# Design review: an antibody Fv against Helicobacter pylori RecG

Target, from the ATP-dependent DNA helicase RecG: MQETDNLLKTLNVKSLLEALLVYTPKGYKDLNLLERFEIGLSGVLEVDILEKRNYAKVLKIFAYSKRFYKNLELVFFNYSAFHHSQFKTGESLFIYGKLEQSSFNQAYIINTPKI

Starting Fv, numbered sequentially along each chain: VH: QVQLVQSGAEVKKPGSSVKVSCKASGGSSNNNRFGWVRQAPGQGLEWVGSVDPLDNDANYARKFQGRVTITADKSSNIAYMELTSLRFEDTAVYYCARRRPDDPDDPHSTFHFGMAVWGQGTTVTVSS VL: QSALTQPPSASGSPGQSVTISCTGTYNDPGMLDFMSWYQQHAGKVPKLMIFEVSKRASGVPDRFSGSKSGNTASLTVSGLQAEDEADYYCSSLVSRKVTIVFGGGTKLTVL

The predicted pose of the binder on its target:
């Protein structure tokens, strides 16, 4: 276990920051909220999980942003059953990624978001 | 073609429970939730809930929370809806329904929630 | 609770157009993107007519069309025929607890 993790656990106020630091492994950029719902922007977004569907090589998670009133698809390549079980319909989670638009179905998408 | 075949009509007393089954045939996709909709005599359609057959991840309309359990058996492709503490107002036709299966090799299909396939319905009558 | 409000009835003469409205009373505008419409003849199971606001289900004639504007979705039946006499329900997804809601239904009468 990292020494940084031990230090953060000893501070009551920083226990919330510890949770964020444990789940954001690449530093401060991963904590930046998505400022606008605009193609090409990256940021952190809270989403509600509406449905999950797996295809031969892809897991798609259908999600909704309450902040932006927008529907989007989270796309994971190299699907596994473990990934399916990680997403519970009706739960919310924070993700980080780049907002894109599918050329095939015109849906808003985030490919391989960080959780 | 996908078909949904439901169990037969039931007559139940108030305070008892009912378990309705729905068997899917003709489809192959585990992507497709089983939905349950009821319709009381002379009334409109009412959502009860749904279940993901892969992991039994179920969601229920608030009205039924605490009285309904919806499950699926992936190996038999059968879903079940159990409603407990039955009341006279639970008298209805109970439908199972599903969206049309996705092509498993086309990940570019859009998500939709339209229920294209319906069972024949199961009449549940609650009477003393 | 129903978050979708429909008129209880609508009518038209053969060959005319009729529009049935479905207004969201729940403030969740992203869910209007998943508006569906169902037709139900007396004694029959519901039939999906429209999904994703405006996409016709397989085998549905193109005289059935769907649209939305603001907080209201609409089903339009053009070239009205006697067999269009039925109950029509709108339906949408609600993001809280991921449930589906139906409107109260509209009885369409062909005069």
């Amino acid at each position: 276990m990292q020494e940084t993790d031990n230090l953060l656990k000893t501070l009551n106020v920083k226990s919330l920051l510890e949770a964020l630091l444990v789940y954001t492994p690449k530093g401060y950029k991963d904590l930046n909220l998505l400022e606008r719902f605009e193609i090409g922007l990256s940021g952190v977004l809270e989403v509600d999980i509406l449905e999950k569907r797996n295809y031969a090589k892809v897991l798609k998670i259908f999600a909704y942003s309450k902040r932006f009133y927008k529907n989007l698809e989270l796309v994971f390549f190299n699907y596994s059953a473990f990934h399916h079980s990680q997403f519970k319909t009706g739960e919310s989670l924070f993700i980080y990624g780049k907002l894109e638009q599918s050329s095939f179905n015109q849906a808003y998408i985030i490919n391989t978001p960080k959780i | 073609q996908v078909q949904l075949v439901q169990s037969g009509a039931e007559v139940k007393k108030p305070g008892s429970s009912v378990k309705v089954s729905c068997k899917a045939s003709g489809g192959s996709s585990n992507n497709n939730r089983f939905g349950w909709v009821r319709q009381a005599p002379g009334q409109g359609l009412e959502w009860v809930g749904s279940v993901d057959p892969l992991d039994n991840d179920a969601n229920y309309a608030r009205k039924f929370q605490g009285r309904v359990t919806i499950t699926a058996d992936k190996s038999s492709n059968i879903a079940y809806m159990e409603l407990t503490s039955l009341r006279f107002e639970d008298t209805a036709v109970y439908y199972c329904a599903r969206r049309r299966p996705d092509d498993p090799d086309d990940p570019h299909s859009t998500f939709h929630f339209g229920m294209a396939v319906w069972g024949q319905g199961t009449t549940v009558t609650v009477s003393s | 609770q129903s978050a979708l409000t429909q008129p209880p009835s609508a009518s038209g003469s053969p060959g005319q157009s009729v529009t049935i409205s479905c207004t969201g009373t729940y403030n969740d505008p992203g869910m209007l993107d998943f508006m569906s419409w169902y037709q139900q003849h007396a004694g029959k199971v519901p039939k999906l007519m429209i999904f994703e606001v405006s996409k016709r289900a397989s085998g549905v004639p193109d005289r059935f069309s769907g649209s939305k504007s603001g907080n209201t979705a609409s089903l339009t039946v053009s070239g009205l025929q006697a067999e269009d006499e039925a109950d029509y329900y709108c339906s949408s997804l609600v993001s809280r607890k991921v449930t589906i809601v139906f409107g109260g239904g509209t009885k369409l009468t062909v005069l």

All structures and binding effects described here are computed predictions, not measurements.

## Step 1

When introduced into the starting Fv, heavy-chain Thr110Leu is predicted to impair binding. In CDR-H3, the threonine only grazes target Arg53, whereas the leucine's backbone hydrogen-bonds to it. However, the same loop loses hydrogen bonds to target Tyr55, Ala56 and Lys60, suggesting that the larger side chain unsettles its fit. The starting Fv remains the reference, the best design so far.

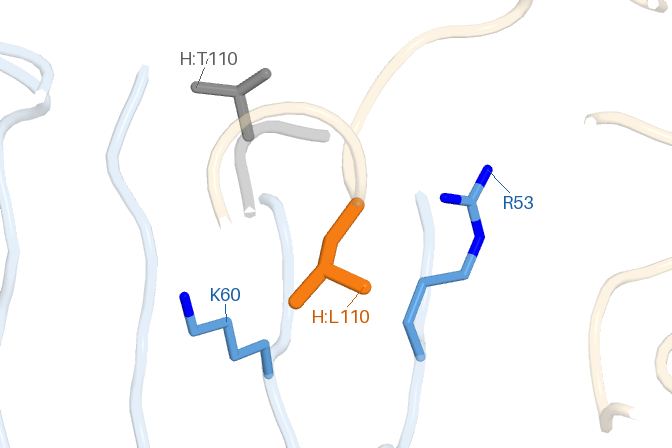
Heavy-chain Thr110Leu near target Arg53 and Lys60, with the old binder overlaid on the new pose, the old side chain gray, the new one orange and target residues blue. Dashes in these pictures mark polar contacts in a single prediction; the description keeps to bonds found in a majority of the models.

## Step 2

For binding, heavy-chain Arg99Phe + Arg100Phe + His112Thr with light-chain Met35Val is predicted to be strongly detrimental. Heavy-chain Arg99 forms a salt bridge with target Glu51 that phenylalanine cannot replace, and heavy-chain position 112 loses its backbone hydrogen bond to target Arg53. The other swapped positions make no lasting target contact. The missing bridge is a plausible cause, though this step cannot isolate it. The reference stands.

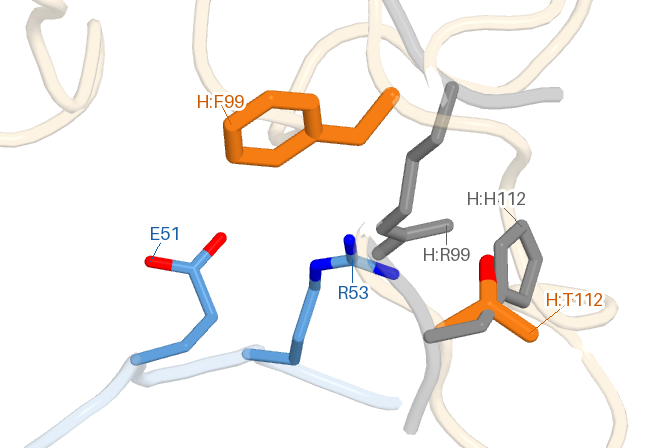
Heavy-chain Arg99Phe + His112Thr beside target Glu51 and Arg53, with the old binder overlaid on the new pose.

## Step 3

Relative to the reference, heavy-chain Arg33Ser + Arg99Lys + Asp102Asn + Phe111Leu seems, in the prediction, to disfavor complex formation. Heavy-chain Lys99 keeps the bridge to target Glu51, but the uncharged Asn102 trades a salt bridge with target Arg53 and a hydrogen bond to target Tyr55 for a bond to the target's Asn54 backbone. The smaller heavy-chain Ser33 and Leu111 also cover less of the target. Any of these losses could contribute, and none of the swaps is kept.

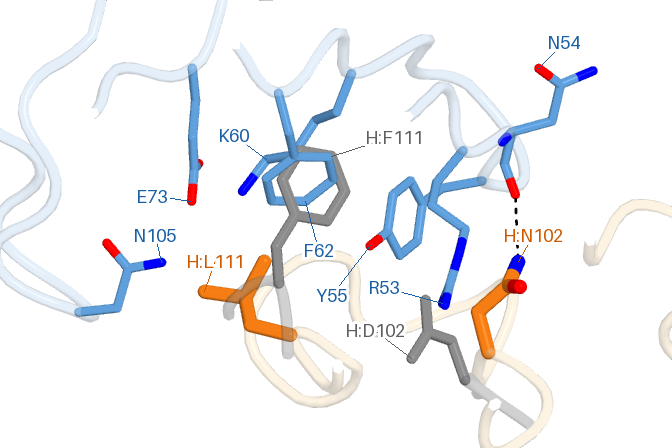
Heavy-chain Phe111Leu + Asp102Asn among target Arg53, Asn54, Tyr55, Lys60, Phe62 and Glu73.

## Step 4

Introduced together, heavy-chain Phe111Thr + light-chain Arg96Pro are predicted to improve binding. The phenylalanine lies against target Lys60, Phe62 and Glu73. The threonine instead makes a backbone hydrogen bond to target Arg53, while neighboring heavy-chain His112 settles against target Phe62. Light-chain position 96, in CDR-L3, has no steady target contact either way, though proline could stiffen that loop. Neither swap can be credited alone, and both enter the reference.

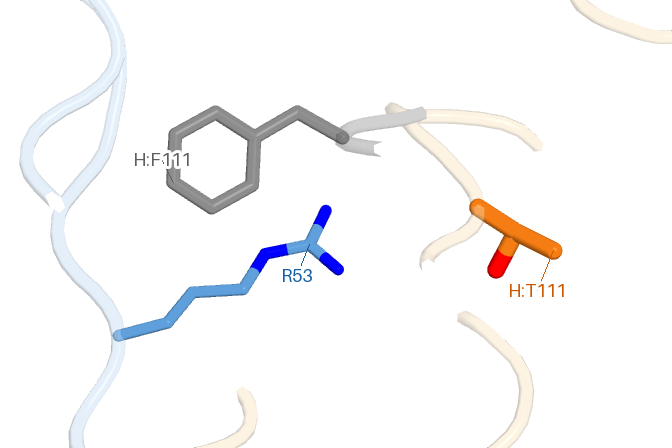
Heavy-chain Phe111Thr beside target Arg53, with the old binder overlaid on the new pose.

## Step 5

For binding, light-chain Gly30Thr + Met31Phe is computed to be detrimental. Both new CDR-L1 side chains rest on target Tyr64, as the methionine already does. Meanwhile, target Asn71 loses hydrogen bonds from the glycine backbone and light-chain Asp33, and light-chain Pro29 leaves target Tyr69. Added bulk may displace the loop, and the pair is dropped.

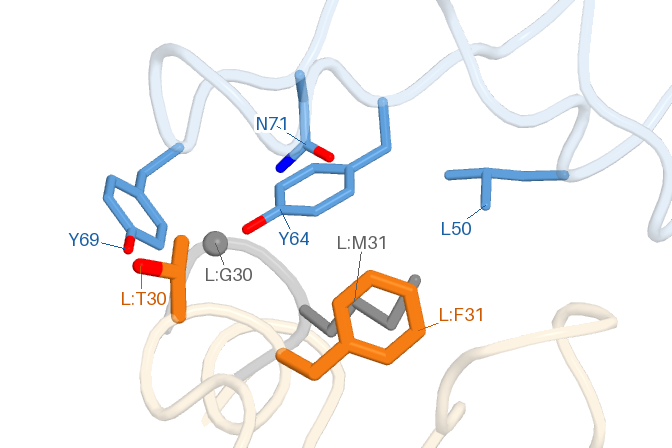
Light-chain Gly30Thr + Met31Phe with target Leu50, Tyr64, Tyr69 and Asn71.

## Step 6

Relative to the reference, heavy-chain Arg99Phe alone is predicted to strongly disfavor complex formation. The arginine pairs with target Glu51 and lies against target Arg53 despite their like charges, whereas phenylalanine hardly reaches either. This isolated swap suggests that the salt bridge is worth much more than relief from the nearby repulsion. The arginine stays.

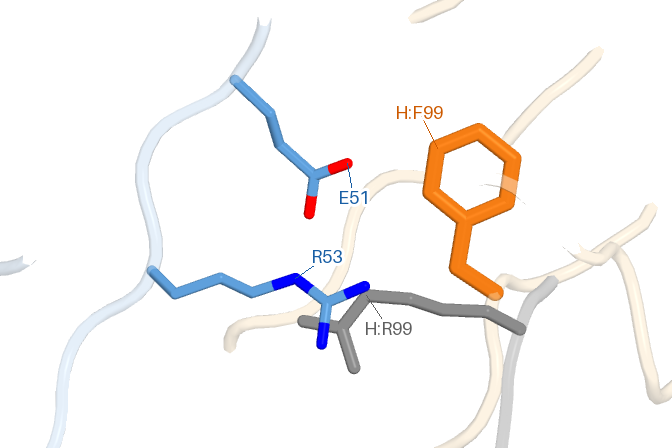
Heavy-chain Arg99Phe with target Glu51 and Arg53.

## Step 7

When introduced into the reference, heavy-chain Thr111Phe + Phe113Tyr with light-chain Asp28Glu + Phe34Ile is expected to impair binding severely. The restored heavy-chain Phe111 meets target Arg53 and Phe62, but heavy-chain Tyr113 largely withdraws from target Leu50 and Glu51. Light-chain Glu28 loses the aspartate's salt bridge to target Lys66, and light-chain Ile34 loses the ring's contacts with target Leu50 and Asn71. Similar chemistry apparently cannot make up for altered shape, although the individual effects are unresolved. The reference is unchanged.

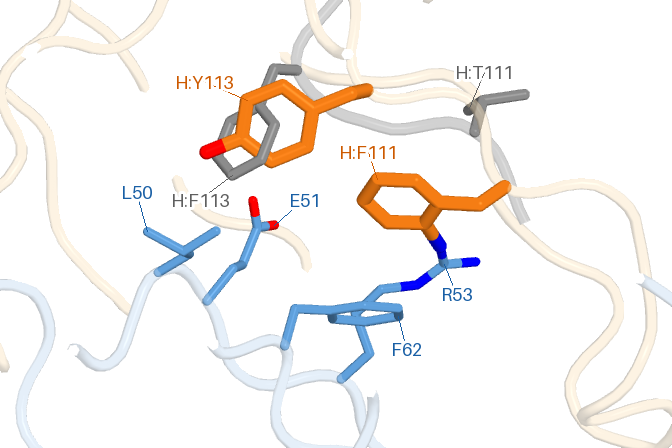
Heavy-chain Phe113Tyr + Thr111Phe with target Leu50, Glu51, Arg53 and Phe62.

## Step 8

For binding, heavy-chain Leu54Met + Pro104Ser with light-chain Asn27Arg + Gly30Tyr is predicted to be detrimental. Heavy-chain Met54 adds contact with target Asn54, light-chain Tyr30 exchanges target Asn71 for Asp48 and Tyr64, and light-chain Arg27 finds no steady partner. In CDR-H3, Ser104 loses the backbone hydrogen bond to target Ala56, and heavy-chain Asp102 releases target Arg53 and Tyr55. The proline may help hold that stretch in shape, but it is not tested alone. All four swaps are dropped.

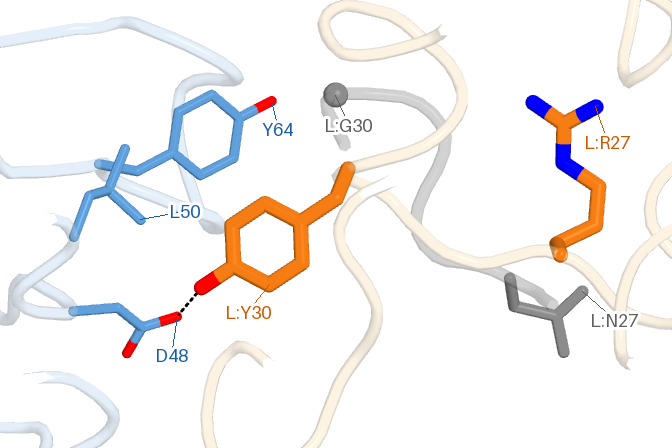
Light-chain Gly30Tyr + Asn27Arg with target Asp48, Leu50 and Tyr64, the old binder overlaid on the new pose.

## Step 9

Relative to the reference, light-chain Leu93Phe seems to favor the modelled complex. Both side chains sit against target Leu50 from CDR-L3, and the broader ring may cover that hydrophobic residue better. Contacts also shift elsewhere: heavy-chain Asp55 gains a hydrogen bond to target His84, while heavy-chain Phe113 leaves target Leu50. The swap joins the reference.

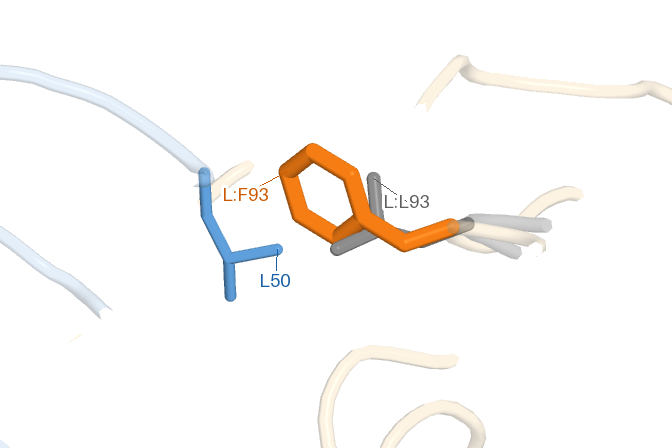
Light-chain Leu93Phe beside target Leu50.

## Step 10

When introduced into this binder, heavy-chain Phe113Gln is predicted to impair binding. The ring lies against target Glu51 and Phe62, whereas the flexible, polar glutamine holds no lasting contact. Lost packing is the likely cost, and the phenylalanine stays.

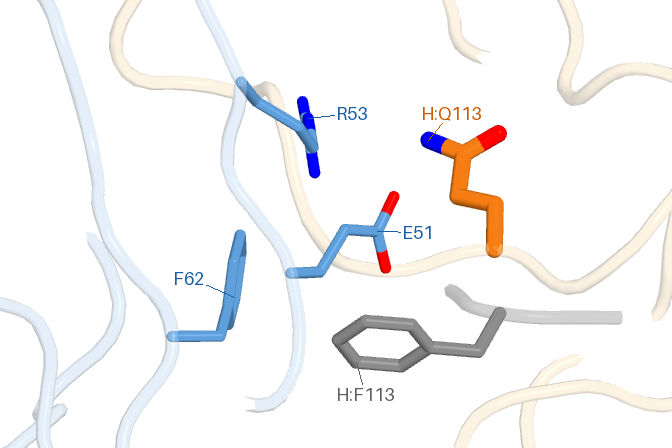
Heavy-chain Phe113Gln with target Glu51, Arg53 and Phe62.

## Step 11

For binding, heavy-chain Leu54Glu + Asp102Tyr is computed to be detrimental. The glutamate touches target His84, as the leucine does. The tyrosine stays against target Tyr55 but loses the aspartate's hydrogen bond to it and the salt bridge to target Arg53. CDR-H3 also loses backbone bonds to target Ala56 and Lys60. These contacts implicate heavy-chain position 102 without isolating it, and neither swap is kept.

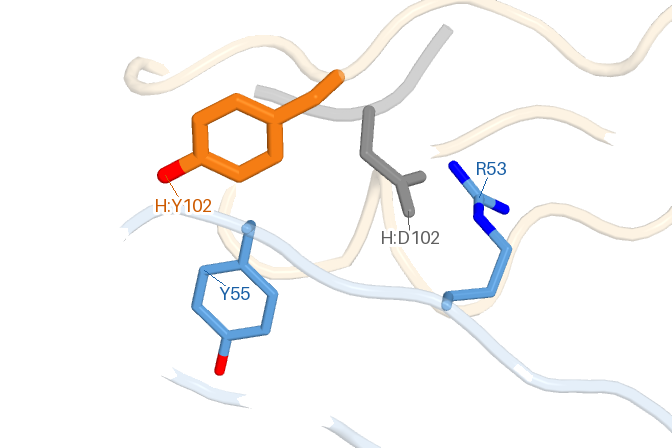
Heavy-chain Asp102Tyr with target Arg53 and Tyr55.

## Step 12

Relative to the reference, heavy-chain Leu54Ile is predicted to leave complex formation essentially unaffected. This CDR-H2 residue keeps its contact with target His84 and adds target Asn54, apparently to little effect for a hydrophobic side chain of the same size. The reference keeps leucine.

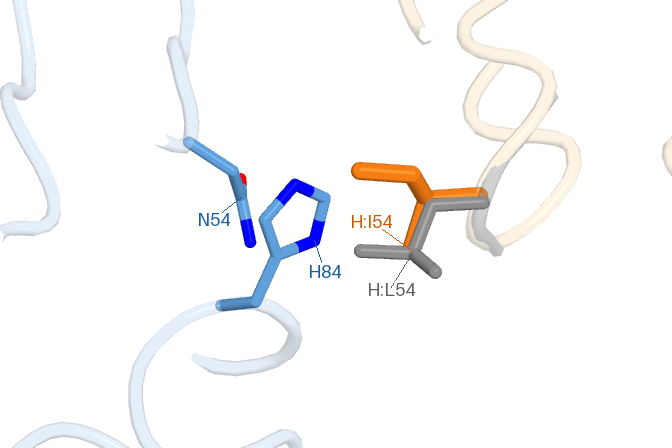
Heavy-chain Leu54Ile with target Asn54 and His84.

## Step 13

Introduced together, heavy-chain Arg33Leu + light-chain Phe93Tyr have no clear effect on predicted binding. In CDR-H1, the leucine still touches target Glu51 but gives up the arginine's packing and hydrogen bond with target Thr89. The tyrosine adds hydrogen bonds to target Glu51 and the target's Leu50 backbone. Gains and losses may cancel, and the reference stands.

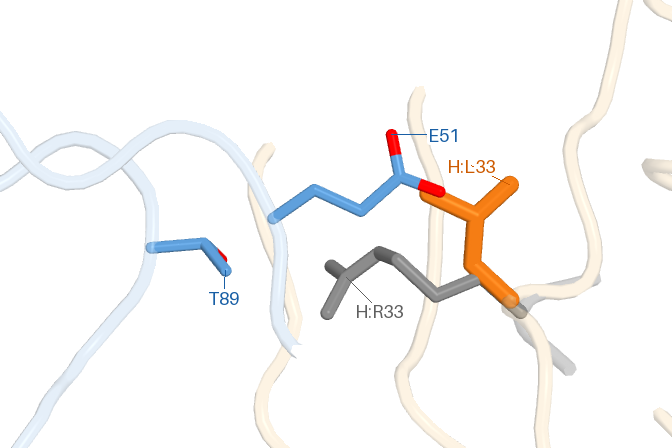
Heavy-chain Arg33Leu with target Glu51 and Thr89.

## Step 14

For binding, heavy-chain Leu54Trp + His108Asn + His112Thr with light-chain Pro29Gln is predicted to be beneficial. The large indole spans target Asn54, Ala81 and His84, where leucine reaches only His84. The other swapped positions keep their respective target partners, Phe104, Arg53 and Tyr69. CDR-L1 also gains packing against target Tyr69 and backbone hydrogen bonds to target Tyr64. Either region could supply the benefit, and all four swaps enter the reference.

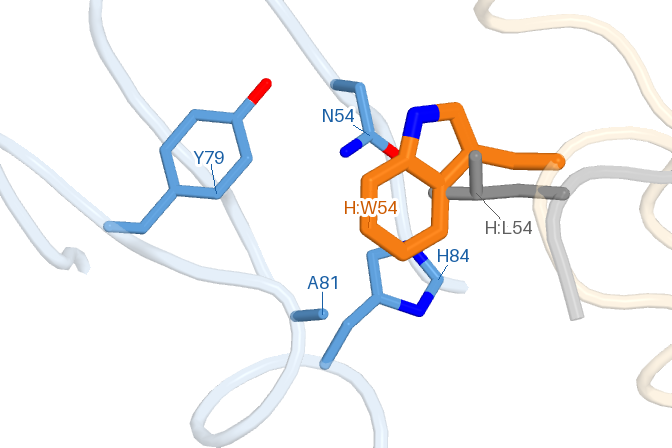
Heavy-chain Leu54Trp with target Asn54, Tyr79, Ala81 and His84.

## Step 15

Relative to the reference, light-chain Gln29Ile seems to leave predicted complex formation about the same. Both side chains rest against target Tyr69, suggesting that this contact tolerates polar and nonpolar residues alike. The glutamine stays.

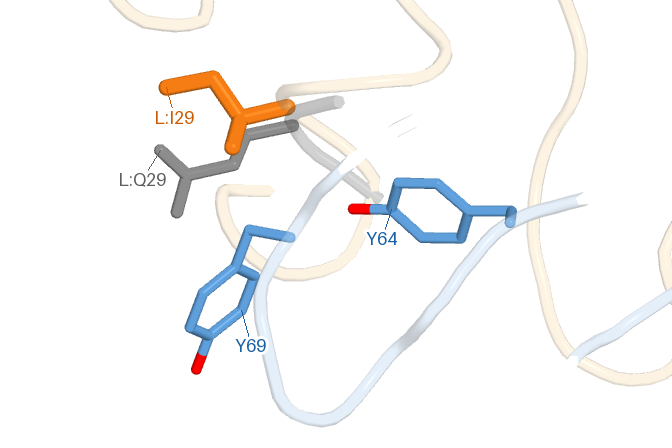
Light-chain Gln29Ile with target Tyr64 and Tyr69.

## The resulting design

The best design comes from step 14 and is predicted to bind far better than the starting Fv, with a confidently modelled interface. It carries heavy-chain Leu54Trp + His108Asn + Phe111Thr + His112Thr and light-chain Pro29Gln + Leu93Phe + Arg96Pro.

Final sequence: VH: QVQLVQSGAEVKKPGSSVKVSCKASGGSSNNNRFGWVRQAPGQGLEWVGSVDPWDNDANYARKFQGRVTITADKSSNIAYMELTSLRFEDTAVYYCARRRPDDPDDPNSTTTFGMAVWGQGTTVTVSS VL: QSALTQPPSASGSPGQSVTISCTGTYNDQGMLDFMSWYQQHAGKVPKLMIFEVSKRASGVPDRFSGSKSGNTASLTVSGLQAEDEADYYCSSFVSPKVTIVFGGGTKLTVL

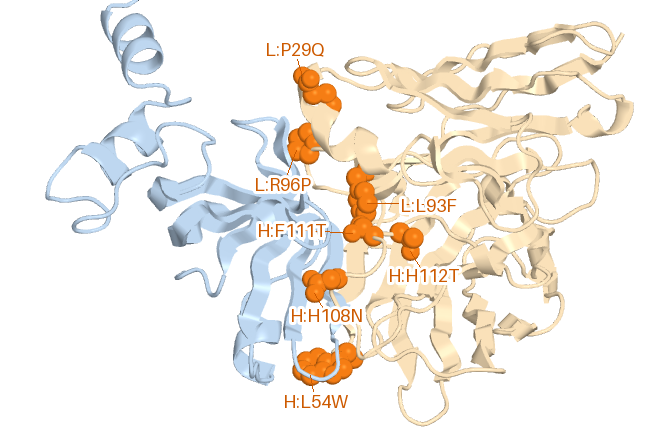
The final complex, with the target pale blue, the binder pale orange and side chains that differ from the start as orange spheres.

## What this target wants from a binder

The predictions favor matched charges along the target strand running from Glu51 to Arg53. Heavy-chain Arg99 opposite target Glu51 has the clearest support. Heavy-chain Asp102 opposite target Arg53 also looks valuable, though it changes only alongside other swaps. Heavy-chain Asp55 and Asp57 pair with target Lys52 but are untested.

Around these charges, the predictions favor aromatic packing: phenylalanine at heavy-chain 113 against target Glu51 and Phe62, and at light-chain 93 against target Leu50. Tryptophan at heavy-chain 54 and a small threonine at heavy-chain 111 belong to favorable combinations, without individual proof. Heavy-chain 54 and light-chain 29 tolerate some variation.

The predictions argue against replacing the charges at heavy-chain 99 and 102 with rings, or the ring at heavy-chain 113 with glutamine. More tentatively, they disfavor enlarging light-chain Gly30 and disturbing the CDR-H3 stretch that meets target Tyr55, Ala56 and Lys60. A new local contact often fails to pay off when the surrounding loop loses its hydrogen bonds.